User: The target is a viral C-type lysozyme inhibitor domain-containing protein: MKYLLIIATLFSTQAMATDMVCSADGFQTVFKVDGNTLIDTNEHVVAEEISTGKFMAQDQFGEVVYTIHGNKIVMQFSGVIKEYNCK

The starting binder is an antibody Fv: VH: DVQLVESGGGLVQPGGSRKLSCAASGFTFSDYAMHWVRQAPEMGLEWVAYISQSGLQIYYGDTVKGRFTISRDNPKNTLFLQMTSLRSEDTAMYYCARMRIGFFRDSSSGDYWGQGTSVTVSS VL: NIMLTQSPSSLAVSAGERVTMSCKSTQSLLGGRRSRIYLAWYQQKPGQSPKLLIYWASTRASGVPDRFTGSGSGTDFTLTINSVQPEDLAVYYCHQSVKGLTFGGGTKLEIK

In silico complex, binder last:
Amino acid sequence: MKYLLIIATLFSTQAMATDMVCSADGFQTVFKVDGNTLIDTNEHVVAEEISTGKFMAQDQFGEVVYTIHGNKIVMQFSGVIKEYNCK
Amino acid sequence: DVQLVESGGGLVQPGGSRKLSCAASGFTFSDYAMHWVRQAPEMGLEWVAYISQSGLQIYYGDTVKGRFTISRDNPKNTLFLQMTSLRSEDTAMYYCARMRIGFFRDSSSGDYWGQGTSVTVSS
Amino acid sequence: NIMLTQSPSSLAVSAGERVTMSCKSTQSLLGGRRSRIYLAWYQQKPGQSPKLLIYWASTRASGVPDRFTGSGSGTDFTLTINSVQPEDLAVYYCHQSVKGLTFGGGTKLEIK
Repeated sequence: MKYLLIIATLFSTQAMATDMVCSADGFQTVFKVDGNTLIDTNEHVVAEEISTGKFMAQDQFGEVVYTIHGNKIVMQFSGVIKEYNCK
Repeated sequence: DVQLVESGGGLVQPGGSRKLSCAASGFTFSDYAMHWVRQAPEMGLEWVAYISQSGLQIYYGDTVKGRFTISRDNPKNTLFLQMTSLRSEDTAMYYCARMRIGFFRDSSSGDYWGQGTSVTVSS
Repeated sequence: NIMLTQSPSSLAVSAGERVTMSCKSTQSLLGGRRSRIYLAWYQQKPGQSPKLLIYWASTRASGVPDRFTGSGSGTDFTLTINSVQPEDLAVYYCHQSVKGLTFGGGTKLEIK
């Protein structure tokens, strides 16, 4: 289907999607960052961008906020801060 | 087959401590968030604690906050509940439950439960 | 905190009858950006641990018979058993996961 292939090609946008391999407290995960969305693939968290480089997930326990600082991702929840170091 | 087996219950005096264990088998334990739920005799269900897959995110019910500690040992496929400062109202059957996998942290339905272990807090 | 009120507290019916039971929450259970309804139903047979019947208000868990139907939105939810079987003798709990994790007080179903 030429039309479907063209649509798929047109939706292949600039490199807004990145995989960041990160570690915190001995736990390793991959964050998939796609411009508007950050996904923690091992914790199954999906967060939406609320400002540049800052992503928020709202769940039953409150807010979890992820902030990207270069090769680091800072996770904040319930007054706790965890820092991932990413490759 | 998915299996969850709680242990460590029993009689304890008020103010005492007790550590419960939940042994998991039949699935990749580290892929699942886990929680503890309790049921007092002749009563309904009460959520006690939640722990994420990595153990990095932990939440407690208001009635146990500050007295109970949830933890997990992923290499050993074991979930724990350390209880301290026990009160008579903590008397209950304690279940461990596996959370459904989902792409949202708010996936919160326990799809498999253990048989429970009974804790009785009595003078 | 979100409270769940189940009604009736108990009921008894004959096998083959249609049963409905209610769960009402103090706040909307429509949550998240995906607009899911975070209401589940559990069945607890005598002497057994709870078993998940329904999640997201109306999605049957694996292996749950078609006679079990969940419905509702917002703050008002219903579990329906279209043709009750003798093995459906149990207490049924609703459960919310929008803010904290809260169970209703349960509805006990007896078979005459």

Where do they meet?

Expert: The site spans target strands and loops. With each chain numbered sequentially, heavy Ser52 and Ser54 hydrogen-bond to target Glu43, while heavy Gln57 rests against target Met75 and Phe77. Heavy CDR3 runs along target His44 to Val46. Heavy Trp47, Tyr50 and Tyr59 join light Leu101 around target Phe61, and light Arg33 pairs with target Glu48. All structures and binding outcomes here come from computation, not experiment.

User: What happens in the first trial, with heavy S52T, S54E and I101M?

Expert: The calculation strongly disfavors it against the starting design, our reference until something improves on it. Both serines originally bond to target Glu43, and heavy Ile101 touches target His44. The variant has no reliable pose. A glutamate beside target Glu43 may be repelled, but the three changes cannot be separated.

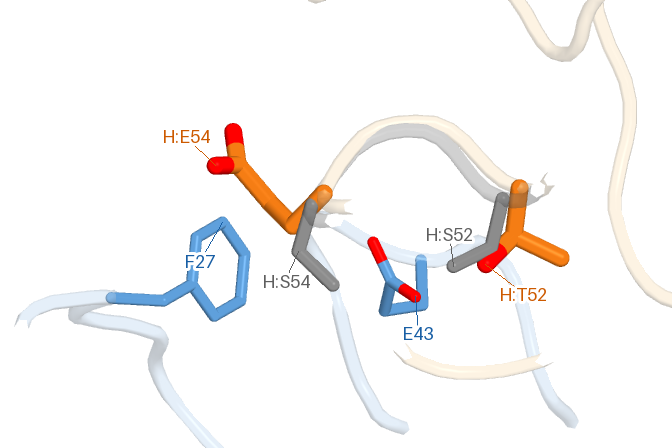
Heavy S54E and S52T are overlaid on the reference pose near target Phe27 and Glu43, with old side chains gray, new ones orange and target residues blue. Dashes in these pictures mark polar contacts in a single prediction; the text counts only contacts that most of the models share.

User: What about heavy A33E and Q57A with light R34G?

Expert: This variant is far less likely to bind, by the model. Of the original residues, only heavy Gln57 has steady contacts, with target Met75 and Phe77. Alanine may be too short to keep them, though no dependable structure emerges and the other changes could contribute.

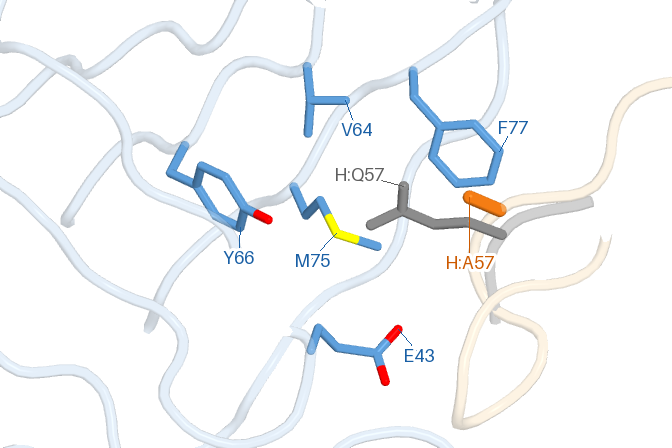
Heavy Q57A is overlaid on the reference pose near target Met75 and Phe77.

User: How does heavy D111E fare?

Expert: It is predicted to stabilize the complex and becomes the reference. Neither acid makes steady target contact from this CDR3 position. Elsewhere, heavy Phe103 gains contact with target Asp59 and Gln60, while heavy Gln53 loses its hydrogen bond to target His44. The longer side chain may act indirectly by adjusting the loop.

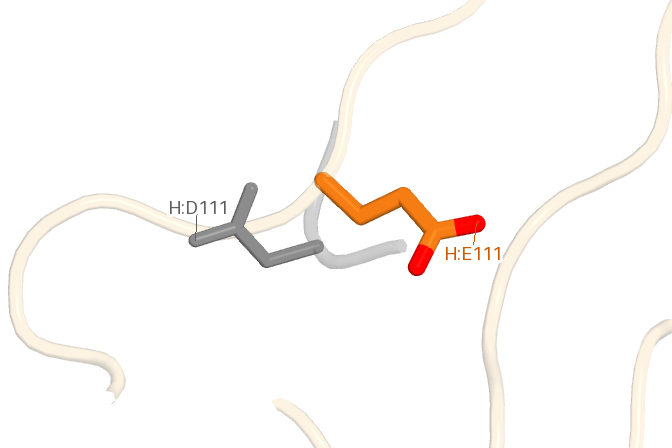
Heavy D111E is shown with no target residue close enough to draw.

User: And heavy R100L, F103L and R105T together?

Expert: They are predicted to destabilize the complex greatly. In the reference, heavy Phe103 lies against target Asp59 and Gln60, heavy Arg105 grazes target His44, and heavy Arg100 has no steady partner. The new contacts are uncertain. Losing a ring and two positive charges near an acidic surface could each matter.

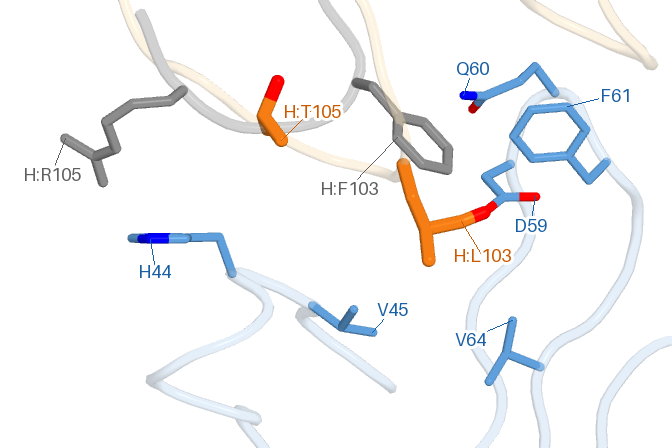
Heavy F103L and R105T appear with target His44, Asp59 and Gln60.

User: What does light L101F do?

Expert: By the model, it makes binding much less likely. The leucine sits against target Phe61, and the variant cannot be placed reliably. Two aromatic rings can stack well, but this spot, already lined by heavy-chain aromatics, may lack room for another.

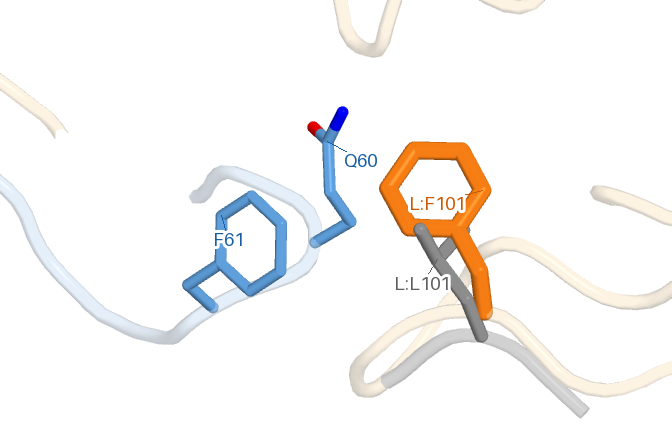
Light L101F is shown beside target Gln60 and Phe61.

User: How about heavy S52D?

Expert: This change is strongly disfavored by the calculation. Serine's hydroxyl can donate a hydrogen bond to target Glu43, whereas aspartate normally cannot and brings a like charge. Repulsion is a reasonable inference, although there is no trustworthy pose to show it.

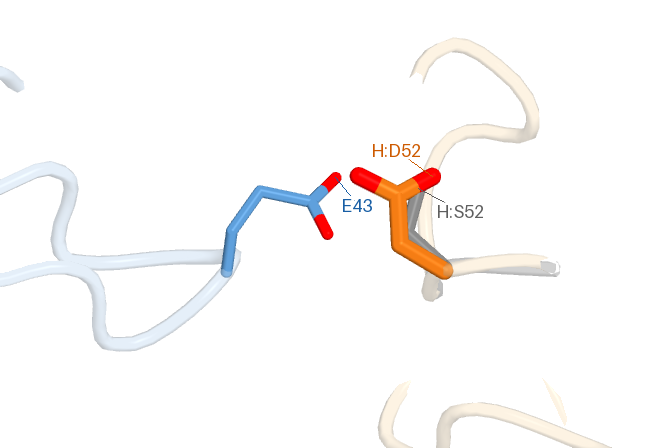
Heavy S52D is overlaid on the reference pose beside target Glu43.

User: What if heavy S52G comes with light S97N and L101Y?

Expert: A large destabilization is predicted, with no clear binding arrangement. Glycine removes the hydroxyl that bonds to target Glu43, and tyrosine replaces the leucine against target Phe61, perhaps crowding it as phenylalanine might. Light Ser97 only brushes target Gln60 beforehand. No single change can take the blame.

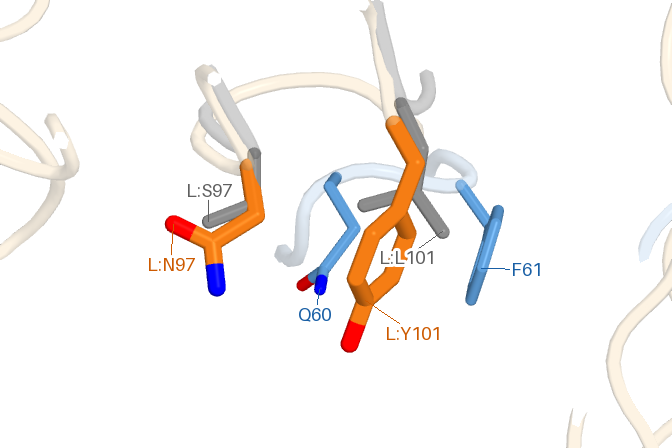
Light L101Y and S97N are overlaid on the reference pose near target Gln60 and Phe61.

User: What comes of heavy L56R?

Expert: The model makes it far less likely to bind. Leucine lies against target Asp25, Lys82 and Tyr84. Arginine forms a salt bridge to that aspartate and a hydrogen bond to that tyrosine, but also brings its positive charge close to the lysine. Repulsion and the cost of shedding water may outweigh the new bonds.

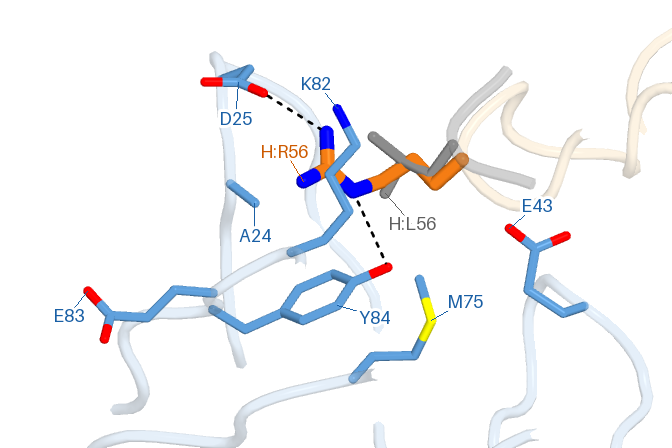
Heavy L56R is shown among target Asp25, Lys82 and Tyr84.

User: And heavy Q57V?

Expert: The calculation disfavors it heavily. Glutamine reaches target Met75 and Phe77, while valine's contacts are unresolved. A hydrophobic residue might seem suited to those neighbors, but a short, branched one probably cannot span the distance.

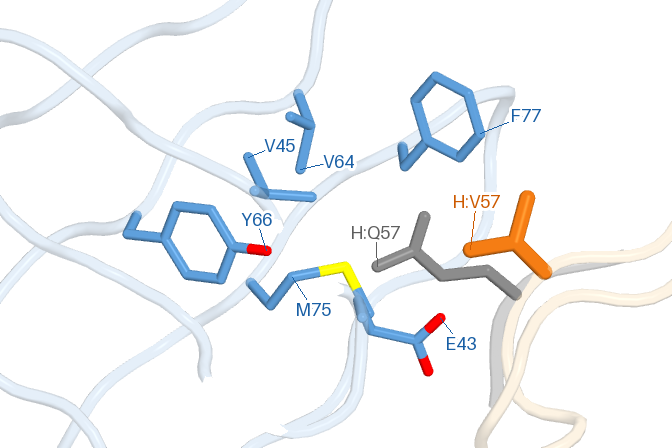
Heavy Q57V appears with target Val64, Met75 and Phe77.

User: What about heavy Q53P and Q57F with light S97M?

Expert: This trial is disfavored by the calculation, though less severely. Proline touches target Glu43 and His44 but lacks glutamine's backbone hydrogen bond to the former. Phenylalanine keeps target Phe77 and trades Met75 for Glu43, while methionine settles against target Gln60. Heavy Leu56 also shifts off target Asp25 and Tyr84. The added contacts apparently fail to repay the losses.

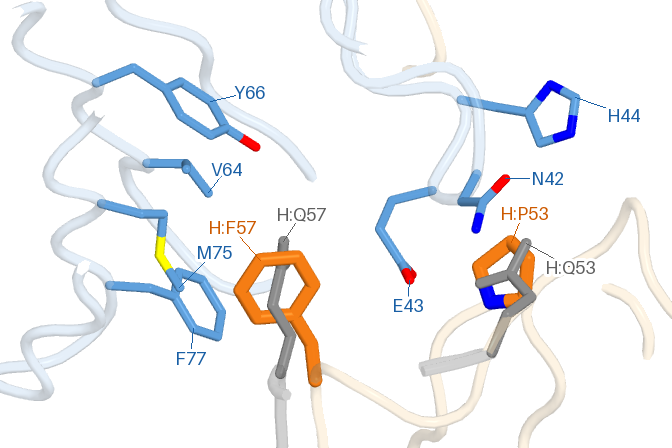
Heavy Q57F and Q53P are shown near target Glu43, His44, Met75 and Phe77.

User: How does heavy Q57R fare?

Expert: It is more likely to bind, by the model, and joins heavy D111E in the reference. Arginine keeps the contacts with target Met75 and Phe77, adds Val64, and forms salt bridges to target Glu43 and Asp59. Its long stem seems to suit the hydrophobic patch while its charged tip reaches the acids. Elsewhere, heavy Arg105 gains a hydrogen bond to target His44, and heavy Gln53 loses its backbone bond to target Glu43.

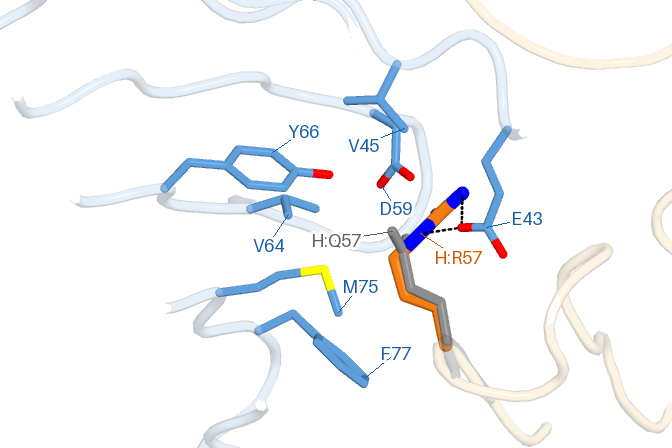
Heavy Q57R appears among target Glu43, Asp59, Val64, Met75 and Phe77.

User: What does heavy Y59L do?

Expert: It is predicted to destabilize the complex sharply. Tyrosine spans target Phe61 and Phe77, but leucine reaches only the first. Heavy Trp47 also loses target Phe61, and heavy Arg57 loses target Val64, suggesting that the broad ring supports its neighbors' fit.

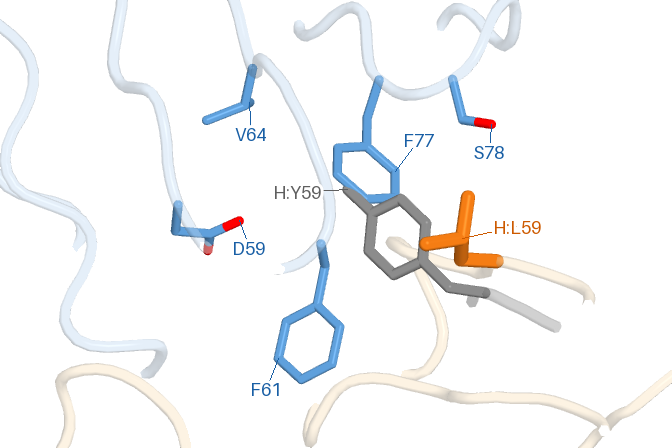
Heavy Y59L is shown with target Phe61, Val64 and Phe77.

User: And heavy R57N?

Expert: Binding becomes far less likely, by the model. No reliable pose emerges, but asparagine is short and neutral, so it cannot reproduce the salt bridges to target Glu43 and Asp59. Like alanine and valine, it may also fall short of the hydrophobic patch.

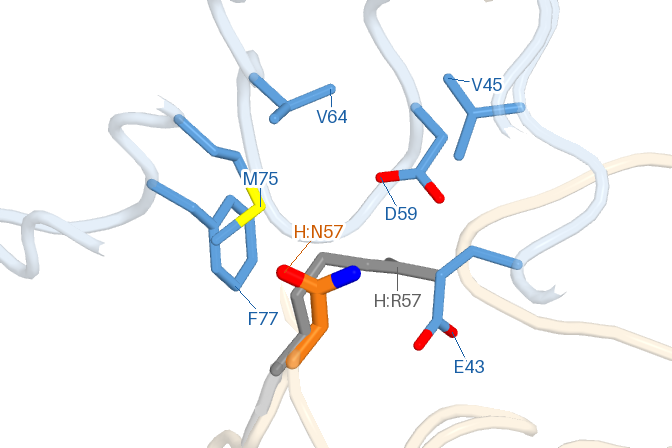
Heavy R57N appears near target Glu43, Asp59, Met75 and Phe77.

User: What happens with heavy I101S?

Expert: The prediction is essentially unchanged, so the reference keeps isoleucine. That residue now only skims target Gln60, and serine has no steady contact, so there seems to be little to lose here.

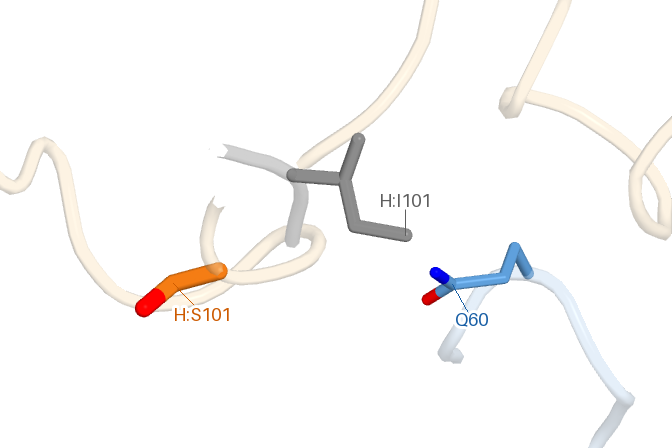
Heavy I101S is shown near target Gln60.

User: How about heavy Q53G and F104L with light R33Y?

Expert: The combination is strongly disfavored by the calculation. Heavy Phe104 covers target His44, Val45, Val46, Ala57 and Asp59, of which leucine keeps only His44 and Val46. Light Tyr33 still touches target Val46 but lacks the salt bridge to target Glu48. Glycine gives up contact with target Glu43, as does the backbone bond from heavy Ser54, and heavy Leu56 slides off target Asp25 and Tyr84. Any of these losses could contribute.

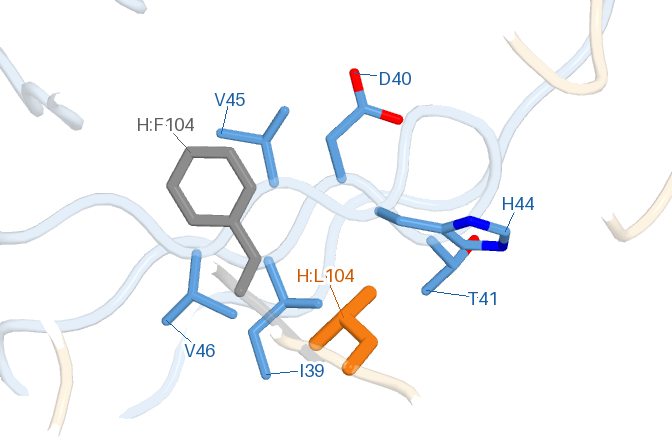
Heavy F104L is shown near target His44, Val45 and Val46, with the old binder overlaid on the new pose.

User: What about heavy I101L and S107E with light G100Y?

Expert: The calculation favors this trial, and all three changes enter the reference. Light Tyr100 keeps glycine's backbone hydrogen bond to target Gln60 and adds contact with target Phe61. Heavy Leu101 grazes target Gln60 as isoleucine does, and heavy position 107 has no steady contact either way. The added ring is a plausible cause, but no variant isolates it.

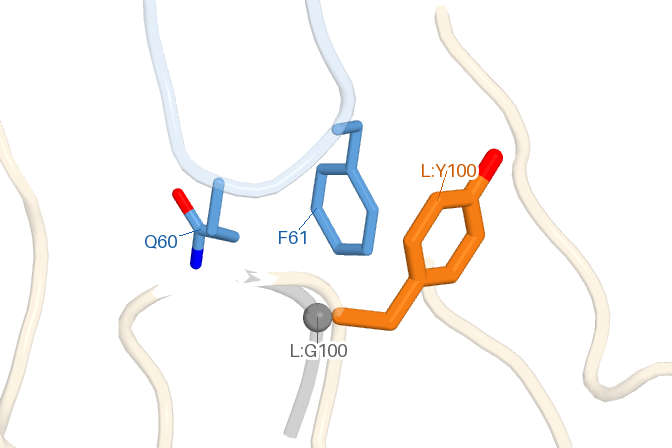
Light G100Y appears beside target Gln60 and Phe61.

User: Which design is best overall?

Expert: The one carrying heavy Q57R, I101L, S107E and D111E with light G100Y. By the model, it is far more likely to bind than the start, and its interface is predicted with confidence.

Its sequence is: VH: DVQLVESGGGLVQPGGSRKLSCAASGFTFSDYAMHWVRQAPEMGLEWVAYISQSGLRIYYGDTVKGRFTISRDNPKNTLFLQMTSLRSEDTAMYYCARMRLGFFRDESSGEYWGQGTSVTVSS VL: NIMLTQSPSSLAVSAGERVTMSCKSTQSLLGGRRSRIYLAWYQQKPGQSPKLLIYWASTRASGVPDRFTGSGSGTDFTLTINSVQPEDLAVYYCHQSVKYLTFGGGTKLEIK

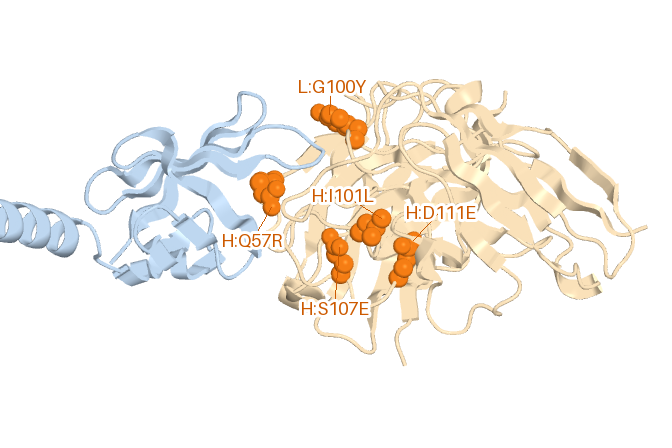
The whole final complex shows the target in pale blue and the binder in pale orange, with side chains that differ from the start as orange spheres.

User: So what does this target want from a binder?

Expert: The predictions favor a long, positive side chain at heavy 57, where arginine crosses a hydrophobic patch and pairs with target Glu43 and Asp59. They favor keeping small hydrogen-bond donors near target Glu43, most clearly heavy Ser52 and probably heavy Ser54. Around target Phe61, they prefer heavy Tyr59 and light Leu101, alongside heavy Trp47 and Tyr50, with light Tyr100 a possible help. Heavy Phe103 and Phe104 supply broad aromatic contact and light Arg33 pairs with target Glu48, although these are changed only in combinations.

The calculation disfavors an acid at heavy 52, short side chains at heavy 57, leucine in place of the ring at heavy 59, and an aromatic at light 101. Positive charge also needs the right surroundings: at heavy 56, beside target Lys82, leucine is strongly favored over arginine.